Designing a nanobody against a mannose-6-phosphate isomerase-like protein

The starting design is a 115-residue nanobody that sits with its CDR3 along a target strand, its CDR1 near a target loop and part of its framework against the target's C-terminal stretch. The target, possibly one domain of a larger chain, is a mannose-6-phosphate isomerase-like protein of the cupin superfamily from Actinomycetes. All structures and binding effects here are predicted by computation rather than measured in a laboratory.

Target sequence: MNTPFLVRGANRERLTLDNRPAGIGASSAGQFVIRADGTATFDRHHHTTWEAWFIAAGFGAVAVGEHTFDVQPGDLVFTPPGVDHDITAVRGGAELRIFWITGETPDGTPPGHLHRDPVDAARHLVPAVPAPIEGAGDVR

Starting nanobody: QVQLQESGGGLVQPGGSLRLSCAASGSIDDFDDLGWYRQPPGKQREWVATISRDGGIDYADSVKGRFAISRDNAKNTVYLQMNDLKPEDTAVYYCNAKEDGVKSWGQGTQVTVSS

Modelled complex:
């Protein structure tokens, strides 16, 4: 049934292939938080689907492929299929809060997280993150 | 955000054993991976062991055969049994949970292997 659907991301709920209303062309959606104190960090990866990040709160830096962006609330970041993405800094505060949405794979299966560095793929290593906490950063 | 808290660290002699515990503030059923990392003095944090949602287990070569990871979903707890400890196992040990590309970390517990 095409019933309206609410995701309460603060409760770690998310849109999934199993719970999505019919006709929603996304494989997942929800929110996550990256913390300046290092208690929540991003694991650099790519997948076969596109992804969008909406910056809901906080300031920071993201990497998409070889491009790096300073981000602020209200920004949208789009990652094309097959392109590595990462969150490299949280600036000027305690956290960066991001809502995500991902597209579908051609066969409707979950895309998985892929790593280009074989050491990271084999060991699930924590990526080196330079100075993720800054007391003051540029704000656009 | 789930909170993770490690316990069970301490000072132990070479050849000794310790069991680390990691209590989560919520259900661990939902995480893709649960694991342990460690940070030796003056070095970067390094991977130790992972247990996946499906029960798959993997270890770093340096600890294979000596360490055992396990989980108790009813208690929302992950364990690391460490046997035959060596001075090079000295580090701060961190529990880790991964979901949706984000790694949550505990505060760490110190393990010191010294005569």
């Amino acid at each position: 049934m095409n019933t309206p659907f609410l995701v309460r991301g603060a409760n770690r709920e998310r849109l999934t292939l199993d719970n999505r209303p019919a006709g929603i062309g996304a494989s997942s959606a929800g929110q996550f938080v990256i913390r300046a104190d290092g208690t929540a960090t991003f694991d650099r990866h790519h997948h076969t689907t596109w992804e969008a990040w909406f910056i809901a709160a906080g300031f920071g830096a993201v990497a998409v492929g070889e491009h790096t962006f300073d981000v602020q609330p209200g920004d949208l970041v789009f990652t094309p299929p097959g392109v590595d993405h990462d969150i490299t800094a949280v600036r000027g505060g305690a956290e960066l809060r991001i809502f995500w949405i991902t597209g579908e794979t051609p066969d409707g299966t979950p895309p998985g997280h892929l790593h280009r560095d074989p050491v990271d793929a084999a060991r699930h290593l924590v990526p080196a993150v330079p100075a993720p906490i800054e007391g003051a950063g540029d704000v656009r | 955000q789930v909170q993770l808290q490690e316990s069970g660290g301490g000072l132990v002699q070479p050849g000794g054993s310790l069991r680390l515990s990691c209590a989560a503030s919520g259900s661990i059923d939902d995480f893709d991976d649960l694991g342990w990392y460690r940070q030796p003095p003056g070095k970067q944090r390094e991977w130790v062991a992972t247990i996946s949602r499906d029960g798959g287990i993997d270890y770093a070569d340096s600890v294979k055969g000596r360490f055992a990871i396990s989980r108790d979903n009813a208690k929302n707890t992950v364990y690391l049994q460490m046997n035959d400890l060596k001075p090079e196992d000295t580090a701060v040990y961190y529990c880790n949970a991964k979901e949706d590309g984000v790694k949550s970390w505990g505060q760490g517990t110190q393990v010191t292997v010294s005569s």

Numbering runs sequentially along each chain rather than by an antibody scheme, and every change is to the binder. The binder's G101, K103 and W105 form backbone hydrogen bonds with target D43, T41 and T39, respectively, while its V102 rests on target F32 and I34. Binder D30, E99 and D100 make salt bridges in the target's R12 and R14 patch, and binder K98 and K103 pair with target D43. Framework residues Y37 and W47 cover target residues 123 to 126.

Trial 1. Problem: What does D33N+G56S, in CDR1 and CDR2, do to the starting design? Solution: Predicted affinity is about the same, so neither change is kept. D33 only grazes target H124, whereas the neutral amide of N33 lies against target L125 and hydrogen-bonds to its backbone. S56 brushes L125, and binder T50 also settles on it. Extra contacts alone do not guarantee an improvement.

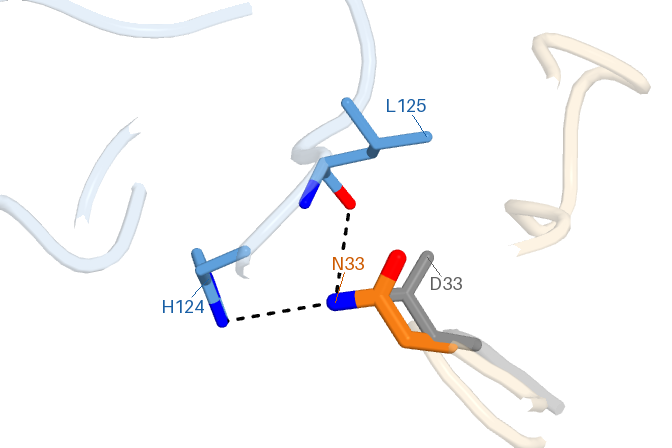
D33N beside target H124 and L125, with the old side chain gray, the new one orange and target residues blue. The close-ups each come from a single predicted structure, whose polar contacts are dashed; the text follows the consensus of the predictions, so the two can differ.

Trial 2. Problem: How does T50I+D100G+G101Y+V102R compare with the start? Solution: The variant is far less likely to bind, by the model, and is dropped. It has no reliable placement on the target. T50 of CDR2 only skims target H124, but the CDR3 changes remove a salt bridge to target R14, enlarge the glycine bonded to target D43 and put a charge where valine meets target F32 and I34. Any of these could contribute.

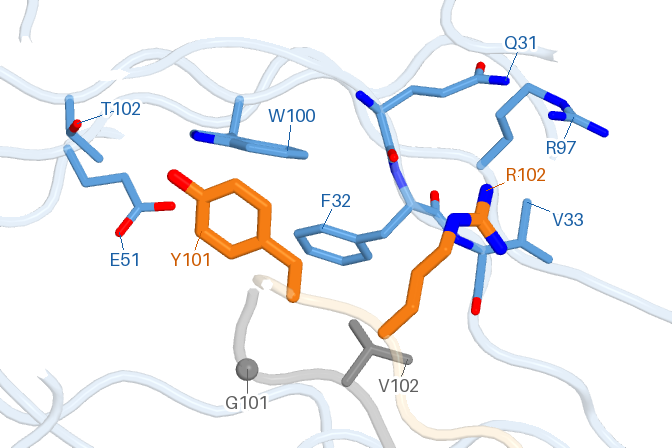
G101Y and V102R laid onto the earlier design's pose, with target F32, E51 and W100 among the residues shown.

Trial 3. Problem: What happens with G101L alone? Solution: This change is predicted to weaken binding greatly and is discarded. The original glycine bonds backbone to backbone with target D43, while the leucine variant cannot be placed with confidence. The site probably lacks room for a large side chain or needs a backbone shape that glycine adopts easily. Either would also fit the tyrosine in trial 2.

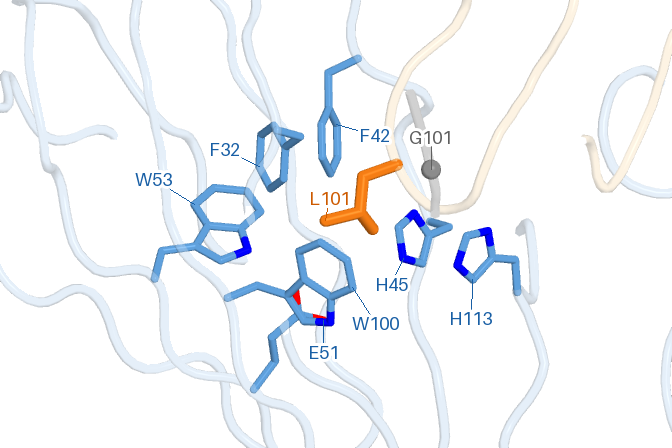
G101L amid target residues including F42, H45, W53 and W100.

Trial 4. Problem: How does S27K+D30E+F31I+D58Y, spanning CDR1 and CDR2, fare? Solution: It comes out level in the prediction, and the start stays. K27 gains a backbone hydrogen bond to target R12, but E30 loses the salt bridge to that arginine and I31 touches it less than phenylalanine does. Position 58 trades a faint contact with target A122 for one with L125, and binder Q1 picks up target F32 and V33. Gains and losses may cancel.

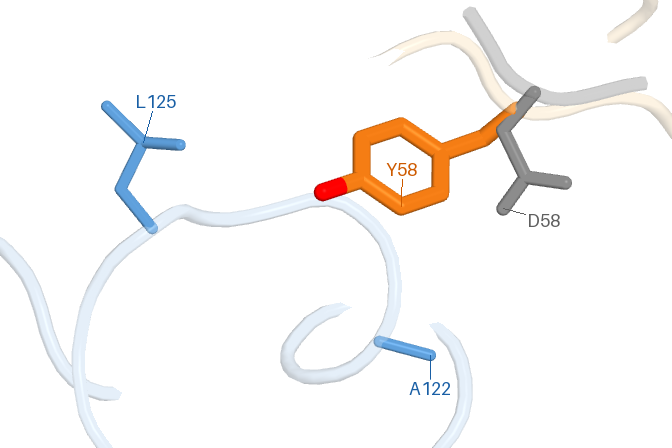
D58Y near target A122 and L125.

Trial 5. Problem: What is the effect of S104R in CDR3? Solution: The two designs are comparable by the score, so serine stays. Both side chains only skim target T39 and A40. Neighbouring side chains on a strand face opposite ways, so this one may point mostly toward solvent.

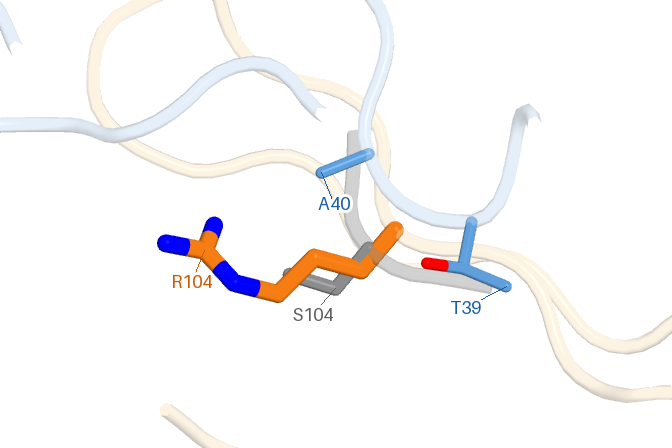
S104R next to target T39 and A40.

Trial 6. Problem: Where does D58V+K103F leave the design? Solution: It comes out ahead in the prediction and becomes the best design so far. In CDR2, D58 hardly reaches target A122, whereas V58 nestles against target R123 and L125. In CDR3, F103 gives up lysine's salt bridge to target D43 and hydrogen bond to L125, but still lies on D43 and keeps the backbone bond to T41. Nonpolar packing plausibly outweighs the lost polar contacts, though neither change can be credited alone.

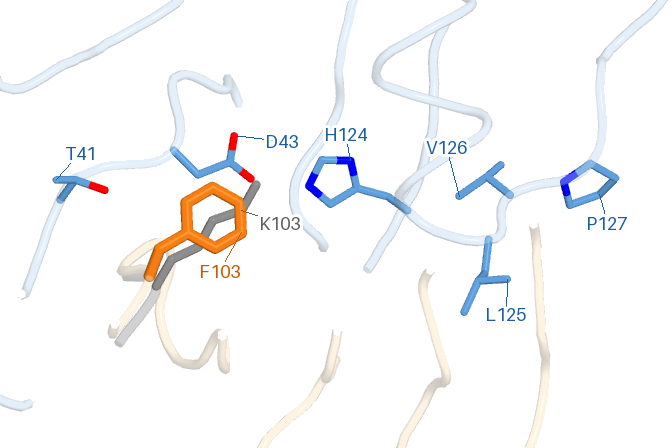
K103F with target T41, D43 and H124 through P127.

Trial 7. Problem: What follows from adding D30W in CDR1? Solution: Predicted affinity is higher, and the tryptophan is carried forward. Aspartate's salt bridge with target R12 gives way to packing against the same arginine, and binder S52 gains contact with target L125. A broad aromatic ring can stack on arginine's flat, charged end, which may be worth more than an exposed ion pair.

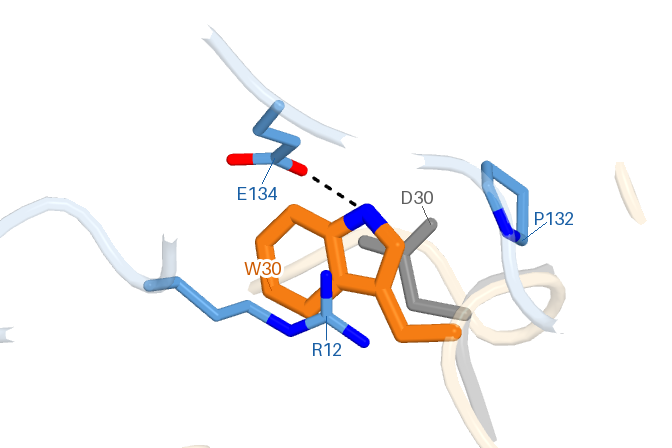
D30W with target R12, P132 and E134.

Trial 8. Problem: How does W30L compare with the best design so far? Solution: Leucine is inferior by the score, so W30 remains. Tryptophan lies firmly against target R12, while leucine only grazes it. This suggests that the position rewards a large or aromatic surface beyond simple hydrophobicity.

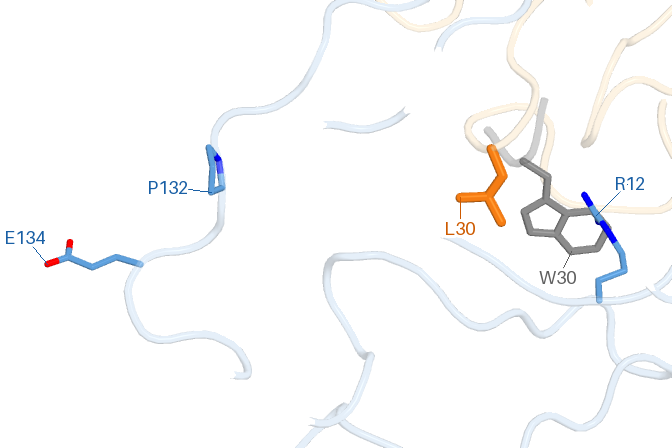
W30L with target R12, P132 and E134.

Trial 9. Problem: What does D33G do in CDR1? Solution: It is predicted to weaken binding and is set aside. Aspartate lightly touches target H124 and L125, and glycine retains only the brush with L125. Binder F103 replaces K98 against H124. These small shifts do not clearly explain the result, although glycine may loosen the loop.

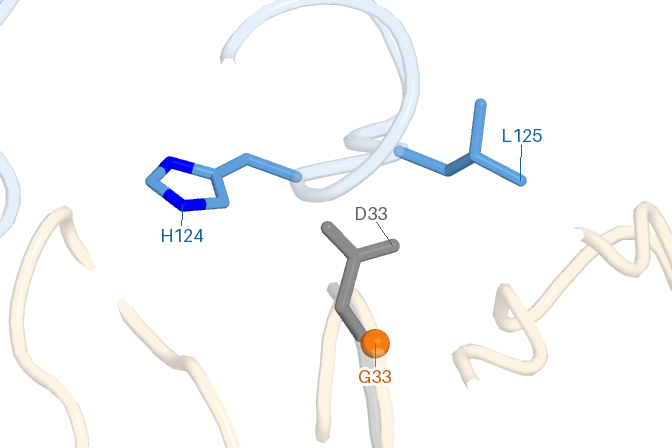
D33G beside target H124 and L125.

Trial 10. Problem: How does G26D, also in CDR1, turn out? Solution: The variant is about as likely to bind, by the model, and is not kept. Glycine has no lasting target contact, while aspartate forms a salt bridge with target R12. Binder E99 already pairs with that arginine, so another acid may add little.

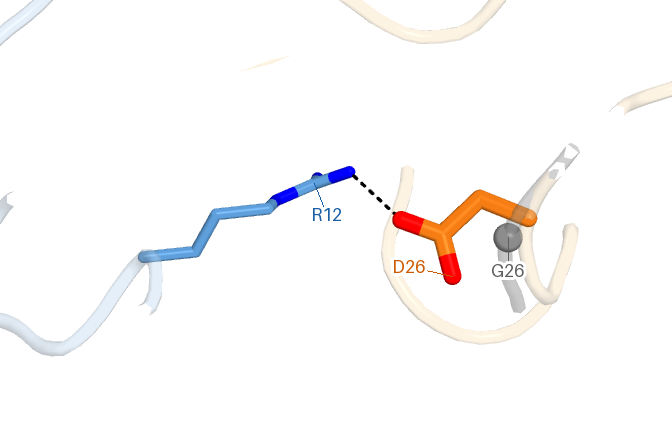
G26D near target R12.

Trial 11. Problem: What comes of D32E+G56S? Solution: The pair falls behind in the prediction and is dropped. D32 of CDR1 has no stable contact, but the longer E32 reaches target H113 and hydrogen-bonds to it. Position 56 skims target L125 either way. Binder D33 and F103 gain contacts with target H124 as K98 loses its packing there, and binder E99 presses on target R14. These mostly added contacts leave the decline unexplained.

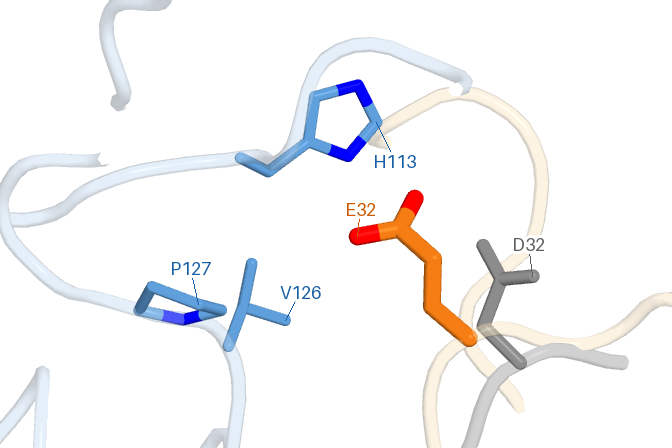
D32E with target H113, V126 and P127.

Trial 12. Problem: What is the result of E99G in CDR3? Solution: Predicted affinity is lower, so glutamate stays. E99 bridges both target R12 and R14, and glycine holds neither. The binder shifts: its W30 gains target R14, but its T50 and S52 leave target L125 and its K98 no longer rests on H124. The double salt bridge appears to position the whole nanobody.

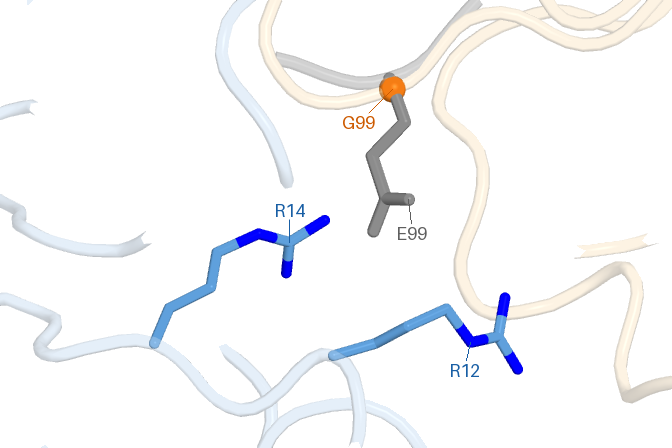
E99G beside target R12 and R14.

Trial 13. Problem: How does R53A in CDR2 affect the design? Solution: Predicted binding is essentially unchanged, and arginine is retained. Neither residue holds a steady target contact in this design, which fits the outcome. Binder W47 gains target A122 and binder F103 gains target R123, without evident benefit.

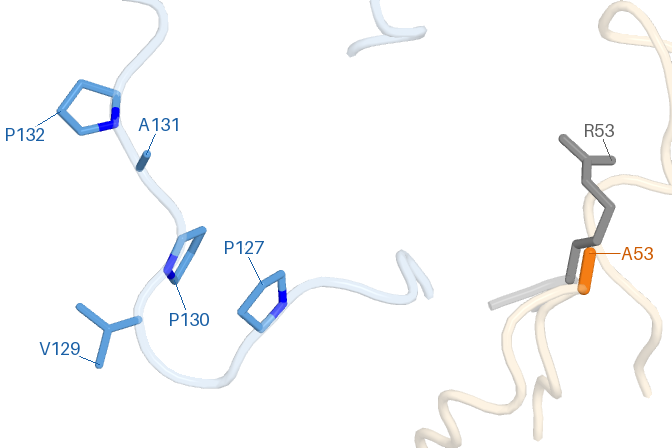
R53A with target P127 and V129 through P132.

Trial 14. Problem: What does D100M do in CDR3? Solution: The variant is less likely to bind, by the model, and is discarded. Methionine lies against target R14 and W100 but cannot replace aspartate's salt bridge to R14. Binder Q1, S52 and V102 also lose contacts with target T39, L125 and A40, respectively. The negative charge seems to matter more here than added nonpolar surface.

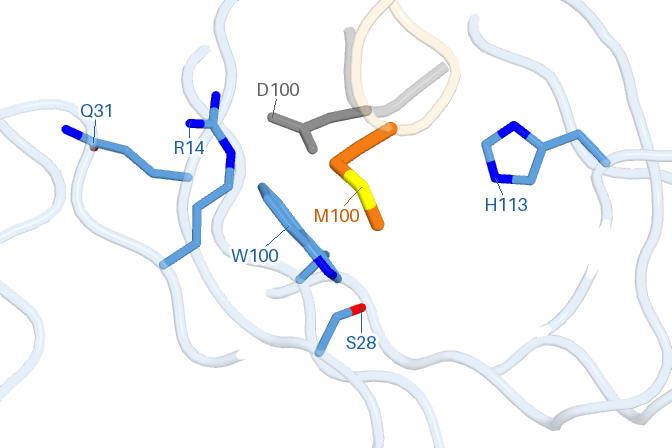
D100M among target residues including R14, W100 and H113.

Trial 15. Problem: How does G26D+D33N+G56S+I57T fare against the best design so far? Solution: The combination is superior by the score, and all four changes are kept. D26 adds a salt bridge to target R12, and N33 turns a faint touch on target L125 into packing and a hydrogen bond to its backbone. Positions 56 and 57 still only brush L125. Binder W30, S52 and R53 gain target P132, P127 and V129, respectively, while K98 stops packing on H124. G26D and D33N+G56S made little difference earlier, and I57T is never tested alone, so the gain belongs to the set, perhaps through broader contact with the C-terminal stretch.

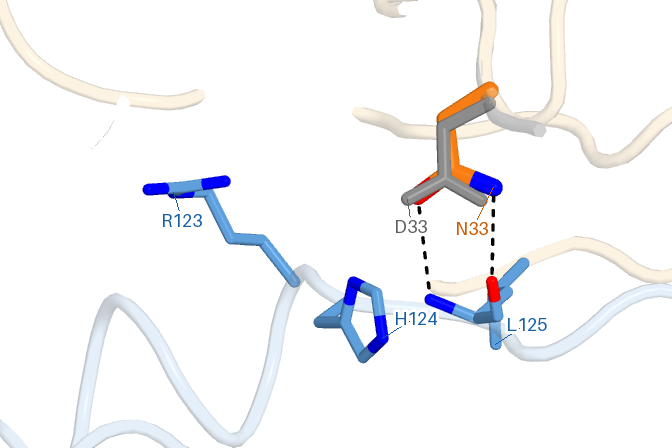
D33N with target R123, H124 and L125.

The best design overall carries G26D+D30W+D33N+G56S+I57T+D58V+K103F. It comes out far ahead of the start in the prediction, with a confidently modelled interface.

Final nanobody: QVQLQESGGGLVQPGGSLRLSCAASDSIDWFDNLGWYRQPPGKQREWVATISRDGSTVYADSVKGRFAISRDNAKNTVYLQMNDLKPEDTAVYYCNAKEDGVFSWGQGTQVTVSS

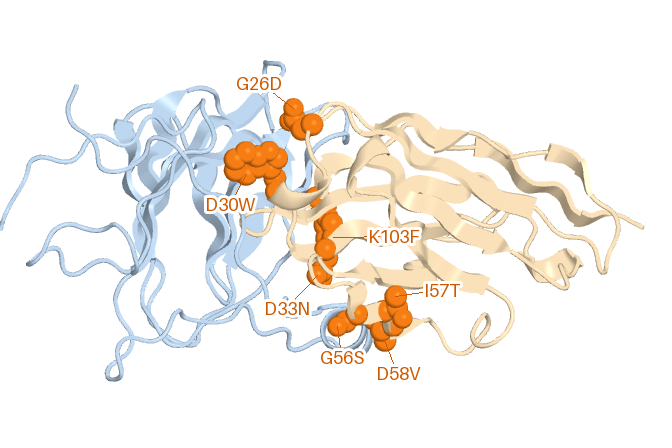
The final complex, with the target pale blue, the binder pale orange and side chains that differ from the start as orange spheres.

The predictions favor a binder whose G101, F103 and W105 pair with the backbone of target D43, T41 and T39, with valine at binder 102 on target F32 and I34 and lysine at 98 beside D43. At target R12 and R14, they favor the binder's acidic E99 and D100 together with a large aromatic at 30. Along target R123 to P132, they favor broad packing, supplied by binder N33, V58 and neighbouring CDR2 residues, although V58 with F103, and N33 with its companions, are supported only as groups. The predictions argue against bulk at binder 101, glycine at 33, leucine in place of W30, the D32E+G56S pair and removal of either CDR3 acid.